Researcher: The target is a DUF4248 domain-containing protein from Prevotellaceae.

Target sequence: MNIPASISSSSVPDFTQGQNSNDIPQKMYSKLELAQLYFPDAIDKSVARRHLMAWIQQCVPLWQNIQRMGYRKGSQFFTPRMVKCIVDYLGEPG

Starting binder sequence: SRIEEYLEQLRANPGDEKVLEELLKMMRNIYIDDGPEREKQEREFEAFRAEFLRAFREGGVDAAREVARRHIL

Predicted complex (target, then binder):
């Protein structure tokens, strides 16, 4: 029987909480990936990306901060630091 | 938002070509991120631009905003 690892203490002692690599804004996201989390009902991923970038750029302090952190127009990813900043201003996705 | 501010300026003066150009430039900067899909994004923006401008001519700011809402806002 798959004693759902969720019940097994092995899923707790590691303190992984299912998020060894990406529980919180400590994870890198592609722009498309993060955008789809914020806008899951968008018709396609390009629309989701545009919605997210519009929200970011219209929030001037957020936009300035991620640019200071190294974001540039050709960037395809947000660093973990940028992701934390985005979440701090826009709230958690979903 | 700045896009909404430009749209309201166009509502007050629909013939303001400078405001319209600035709005389109702003939307272009959102549409195209200069990454590896830049050429595809440029084609998508040109299609959006044509649809937005047609909506603006035929139905004014409200129609144009609906086009922008689907694609950007």

Modeller: The structures and the effects of the mutations are all computed, not measured.

Researcher: What do I30W and E44L do to the starting binder?

Modeller: The calculation strongly disfavors them. Binder I30, in helix 2, rests against target R50 and A54, while binder E44, in helix 3, forms a salt bridge with that same arginine. The mutant enlarges one side chain and removes the other's charge, but it cannot be placed reliably on the target, and neither mutation can be singled out. The starting design remains our reference.

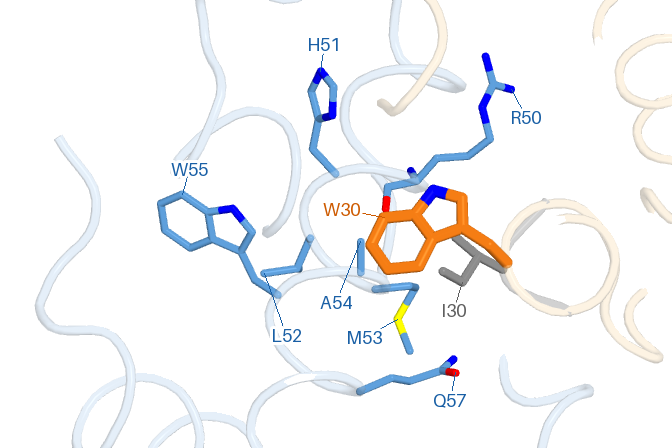
Binder I30W is laid onto the earlier pose near target R50, M53, A54 and Q57, with the old side chain gray, the new one orange and target residues blue. Here and below, any dashes link polar atoms that lie close in one sampled model; a bond that most other predictions lack is treated as absent in the text.

Researcher: What about Y31F with I72V?

Modeller: This mutant is a better predicted binder and becomes the reference. Binder F31, lacking the tyrosine hydroxyl, loses a hydrogen bond to target R50 but still lies against it and keeps a backbone hydrogen bond to target R49, so the ring seems sufficient. Near the binder's C terminus, V72 gives up a backbone hydrogen bond to target H51. Elsewhere, binder K40 gains a hydrogen bond to target S46, and binder S1 loses one to target Q58. These exchanges don't clearly explain the gain.

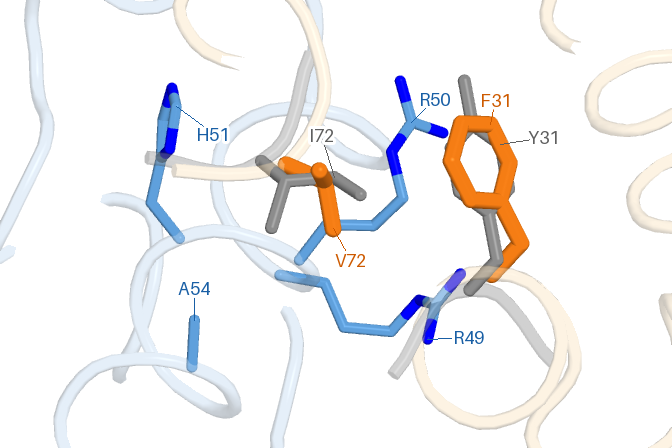
Binder Y31F and I72V are shown with target R49, R50, H51 and A54.

Researcher: How do K18R and N29D fare?

Modeller: The predicted effect is positive, and both are carried forward. Both lie in binder helix 2, where position 18 has no lasting target contact with either side chain. Binder N29 only grazes target K73, whereas D29 makes a salt bridge and a backbone hydrogen bond with it. Pairing a carboxylate with that lysine is the likelier cause, though it is not isolated.

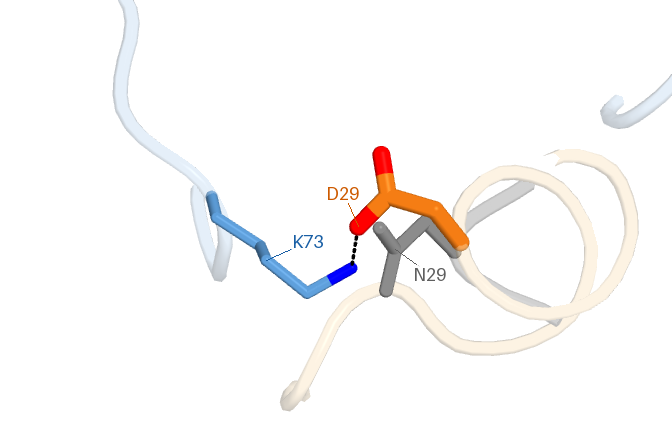
Binder N29D is shown with target K73.

Researcher: And E44A with R70Y?

Modeller: That is expected to be a much weaker binder, so the reference stands. Alanine cannot reproduce binder E44's salt bridge to target R50 or its hydrogen bond to target S46. Binder R70, in helix 4, only skims target V47 and H51. I suspect the missing acid, but the mutant's placement is too uncertain to inspect.

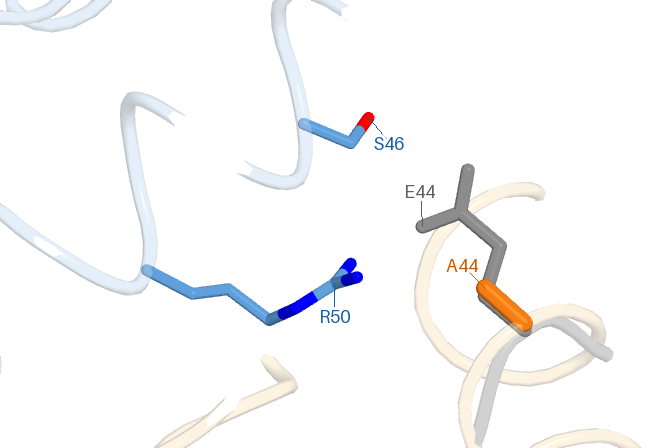
Binder E44A is laid onto the earlier pose beside target S46 and R50.

Researcher: What happens with E44Y and H71F?

Modeller: The mutant is predicted to bind far more weakly and is dropped. It again removes the negative charge beside target R50, and it also alters binder H71, which has a backbone hydrogen bond to that arginine. No dependable arrangement emerges to show what either new ring does.

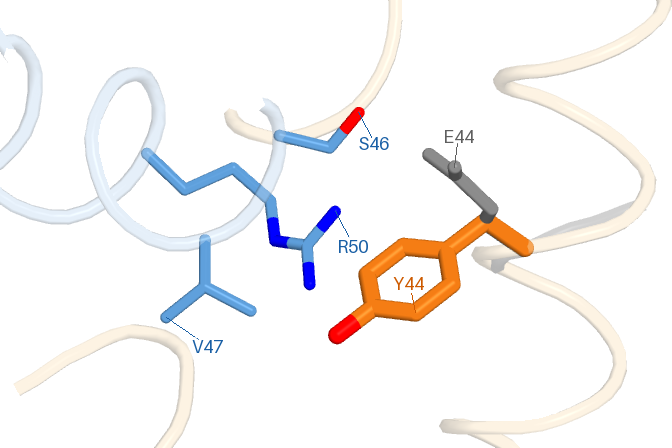
Binder E44Y is overlaid on the earlier pose with target S46, V47 and R50.

Researcher: How about D29E and F31S?

Modeller: They are heavily disfavored by the calculation, and neither is kept. Glutamate lengthens the binder side chain that pairs with target K73, while serine removes the ring lying against target R50. An arginine's flat end and long aliphatic stem suit an aromatic neighbour, so losing the ring could be costly, although the new contacts are unresolved.

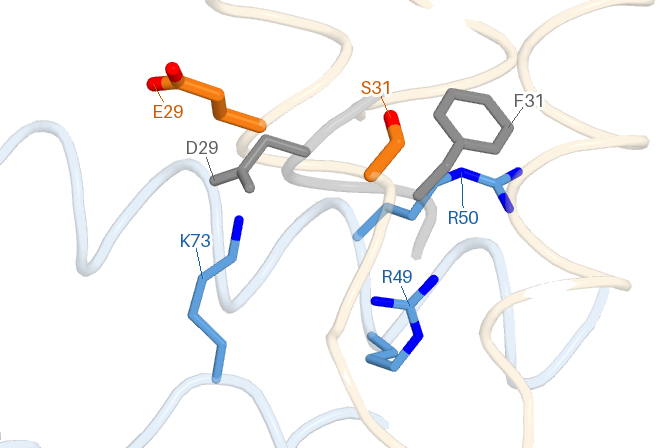
Binder F31S and D29E are shown with target R49, R50 and K73.

Researcher: What do R2L and N13D give?

Modeller: A much poorer predicted binder, which leaves the reference in place. Neither original binder residue holds a steady contact with the target. The new L2, in helix 1, brushes target Q58, D13 in the following loop stays unengaged, and binder H71 gains a hydrogen bond to target R50. The contacts don't account for the drop.

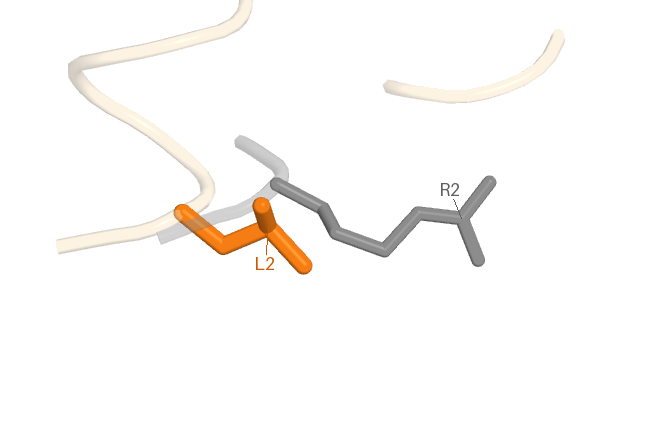
Binder R2L is shown with no target residue close enough to draw.

Researcher: What about E44D, E66A and H71N together?

Modeller: This mutant is predicted to bind more tightly and is the new reference. Binder N71 preserves the backbone hydrogen bond to target R50, and position 66 in helix 4 has no steady contact before or after. The shorter binder D44 only just reaches target R50, losing the salt bridge and the hydrogen bond to target S46. Binder D29 also loses its salt bridge to target K73. The contacts leave the gain unexplained, but neither bridge appears indispensable. A negative charge near the arginine may be enough at position 44.

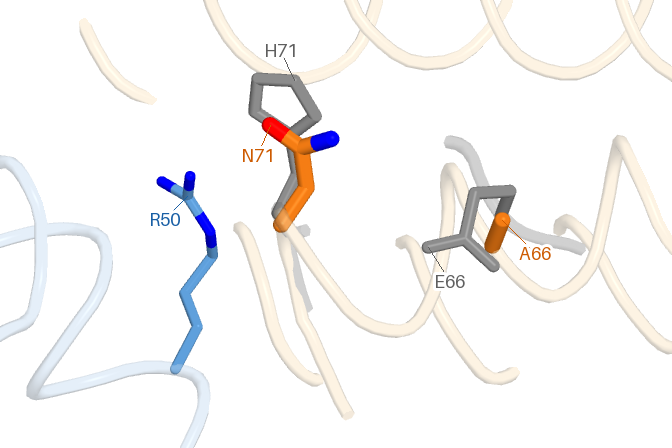
Binder H71N and E66A are shown with target R50.

Researcher: How does I32T with D34Y compare?

Modeller: The predicted effect is strongly negative, so both are discarded. In the binder loop after helix 2, T32 retains the backbone hydrogen bond to target K73, and Y34 leans on that lysine as D34 does in the reference. Binder P36, however, loses contact with target Q76. The loop may sit differently, or miss its negative charge beside the lysine.

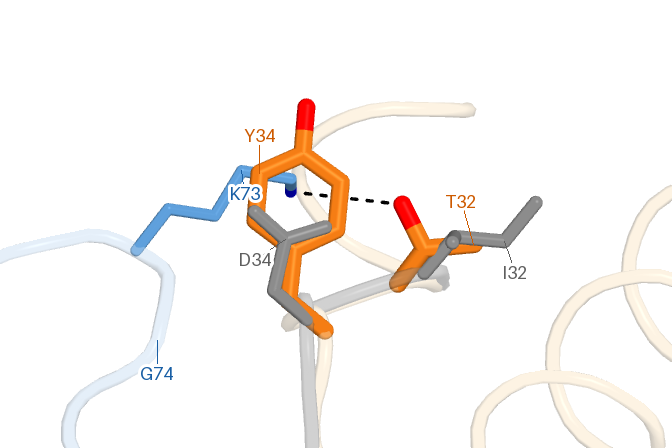
Binder D34Y and I32T are shown with target K73 and G74.

Researcher: And R11K, E46R and V72I?

Modeller: That combination is expected to be a far weaker binder and is set aside. Binder I72 recovers its backbone hydrogen bond to target H51, while binder positions 11 and 46 remain without steady contacts, so the contacts offer no explanation. E46R might be unwelcome because it reverses a charge on a binder approaching a site rich in arginine and lysine.

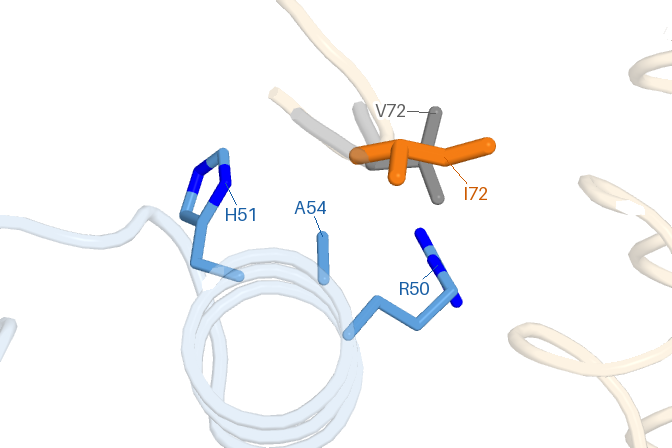
Binder V72I is shown with target R50, H51 and A54.

Researcher: What comes of M27L, I32F and V72H?

Modeller: The calculation disfavors them by a wide margin, and the reference holds. There, binder M27 has no steady target contact, binder I32 makes its backbone hydrogen bond to target K73, and binder V72 lightly touches target R50, H51 and A54. Without a trustworthy mutant complex, the cause stays open.

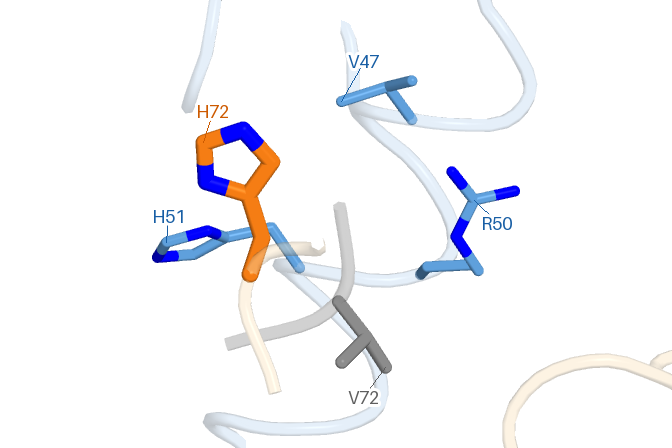
Binder V72H is shown with target V47, R50 and H51.

Researcher: How about I30D, I32Q and K40Y?

Modeller: This is a far poorer predicted binder and is not retained. Two hydrophobic binder residues become polar, including I30, which sits against target R50 and A54. Binder K40 makes only marginal contact with target S46 in the reference. Partly burying an aspartate at position 30 could cost hydration, but the mutant has no reliable placement to support that idea.

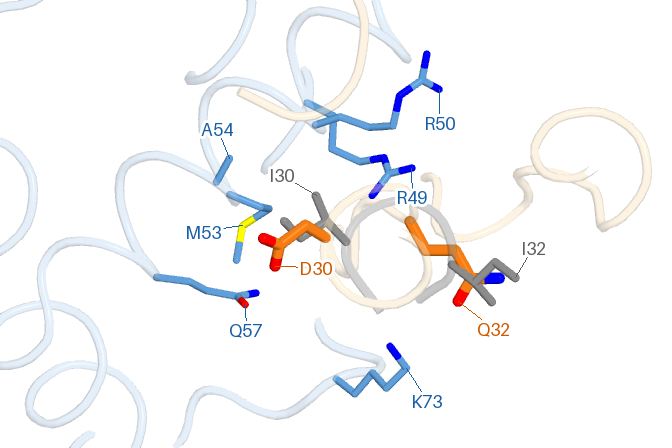
Binder I30D and I32Q are laid onto the earlier pose near target R49, R50, A54 and K73.

Researcher: What do G35Y and V72A do?

Modeller: Their predicted effect is large and negative, so the reference is unchanged. Binder position 35 trades a glancing contact with target Q76 for one with target G74. Binder A72 settles more closely against target H51, and binder D29 regains its salt bridge to target K73. None of that explains the loss, though the loop may need glycine's backbone freedom.

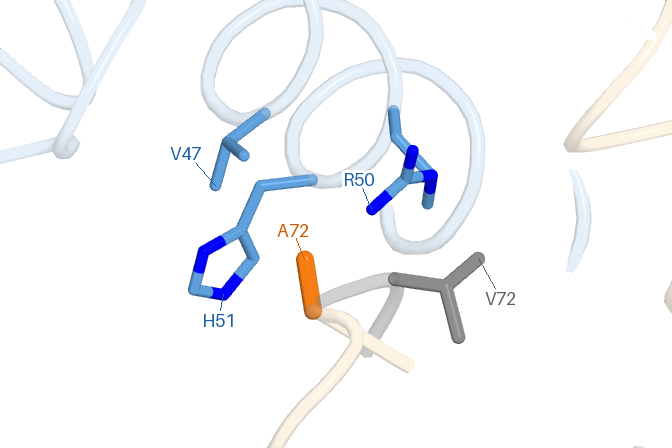
Binder V72A is shown with target V47, R50 and H51.

Researcher: And D29W with I30Y?

Modeller: The mutant is predicted to bind more weakly and is not kept. Both binder positions retain their backbone hydrogen bonds. W29 adds packing against target Q57, W63 and K73, while Y30 leaves target R50, lies against target M53, A54 and Q57, and hydrogen-bonds to that glutamine. Large rings can apparently fit here, but broader contact need not improve the prediction.

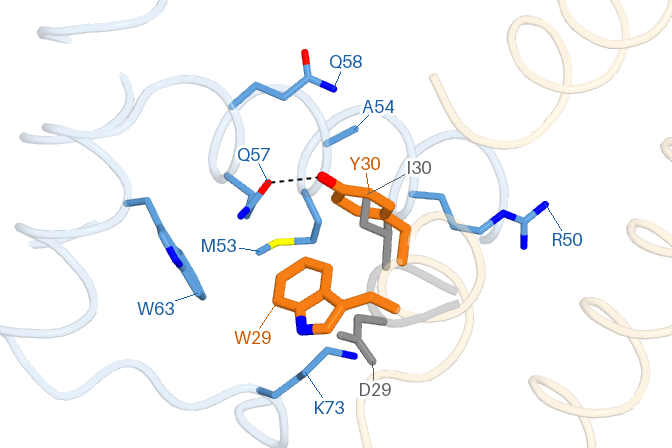
Binder I30Y and D29W are shown with target R50, M53, A54, Q57, W63 and K73.

Researcher: What about I30L, N71Q and L73K?

Modeller: They are strongly disfavored by the calculation and go no further. Leucine changes the branching of the binder side chain against target R50 and A54, and glutamine lengthens binder residue 71, which has a backbone hydrogen bond to target R50. Lysine adds positive charge where binder L73 skims target H51, A54 and W55. Any could contribute, and the mutant's binding mode is uncertain.

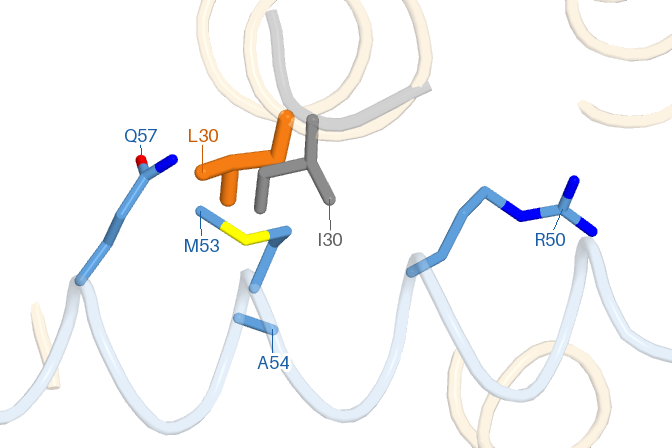
Binder I30L is overlaid on the earlier pose with target R50, M53, A54 and Q57.

Researcher: How do I30V and L73R fare?

Modeller: The mutant is expected to be a much weaker binder, so the reference stays. Valine trims the binder side chain that meets target R50 and A54, and arginine puts a positive side chain at the binder's tail. Looser packing and repulsion are both plausible, but no credible complex distinguishes them.

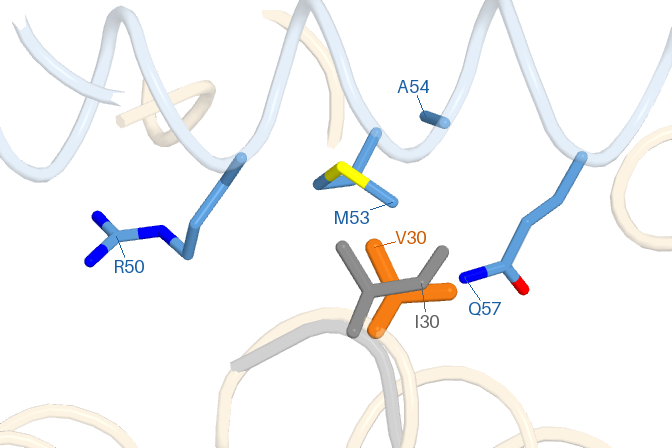
Binder I30V is laid onto the earlier pose near target R50, M53, A54 and Q57.

Researcher: Which design is best overall?

Modeller: The one carrying K18R, N29D, Y31F, E44D, E66A, H71N and I72V. It is a far better predicted binder than the start, and its interface is modelled with confidence.

Final binder sequence: SRIEEYLEQLRANPGDERVLEELLKMMRDIFIDDGPEREKQERDFEAFRAEFLRAFREGGVDAARAVARRNVL

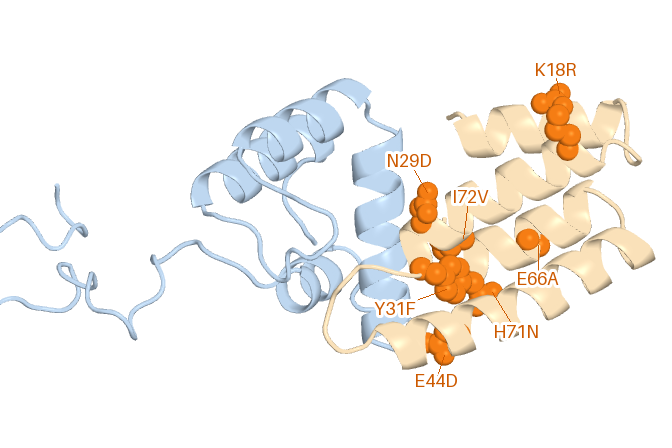
The whole final complex is shown with the target pale blue, the binder pale orange and side chains that differ from the start as orange spheres.

Researcher: What does this target want from a binder?

Modeller: The predictions favor an interface centred on binder residues 29 to 34, with backbone hydrogen bonds from positions 30 and 31 to target R49, and from 29 and 32 to target K73. Binder D33, never varied, forms salt bridges with target K31 and R49. Around this core, binder N71 has a backbone hydrogen bond to target R50, binder P36 meets target Q76, and binder S1 meets target Q58.

Because the mutations always come in groups, side-chain preferences are inferences. On the binder, the predictions favor isoleucine at 30 and phenylalanine at 31 against target R50, isoleucine at 32, aspartate at 29, 34 and 44 near the target's basic residues, and glycine at 35. They disfavor mutants that reshape I30, strip the ring from 31, remove the acid at 44, alter the loop after helix 2 or put a positive side chain at 73.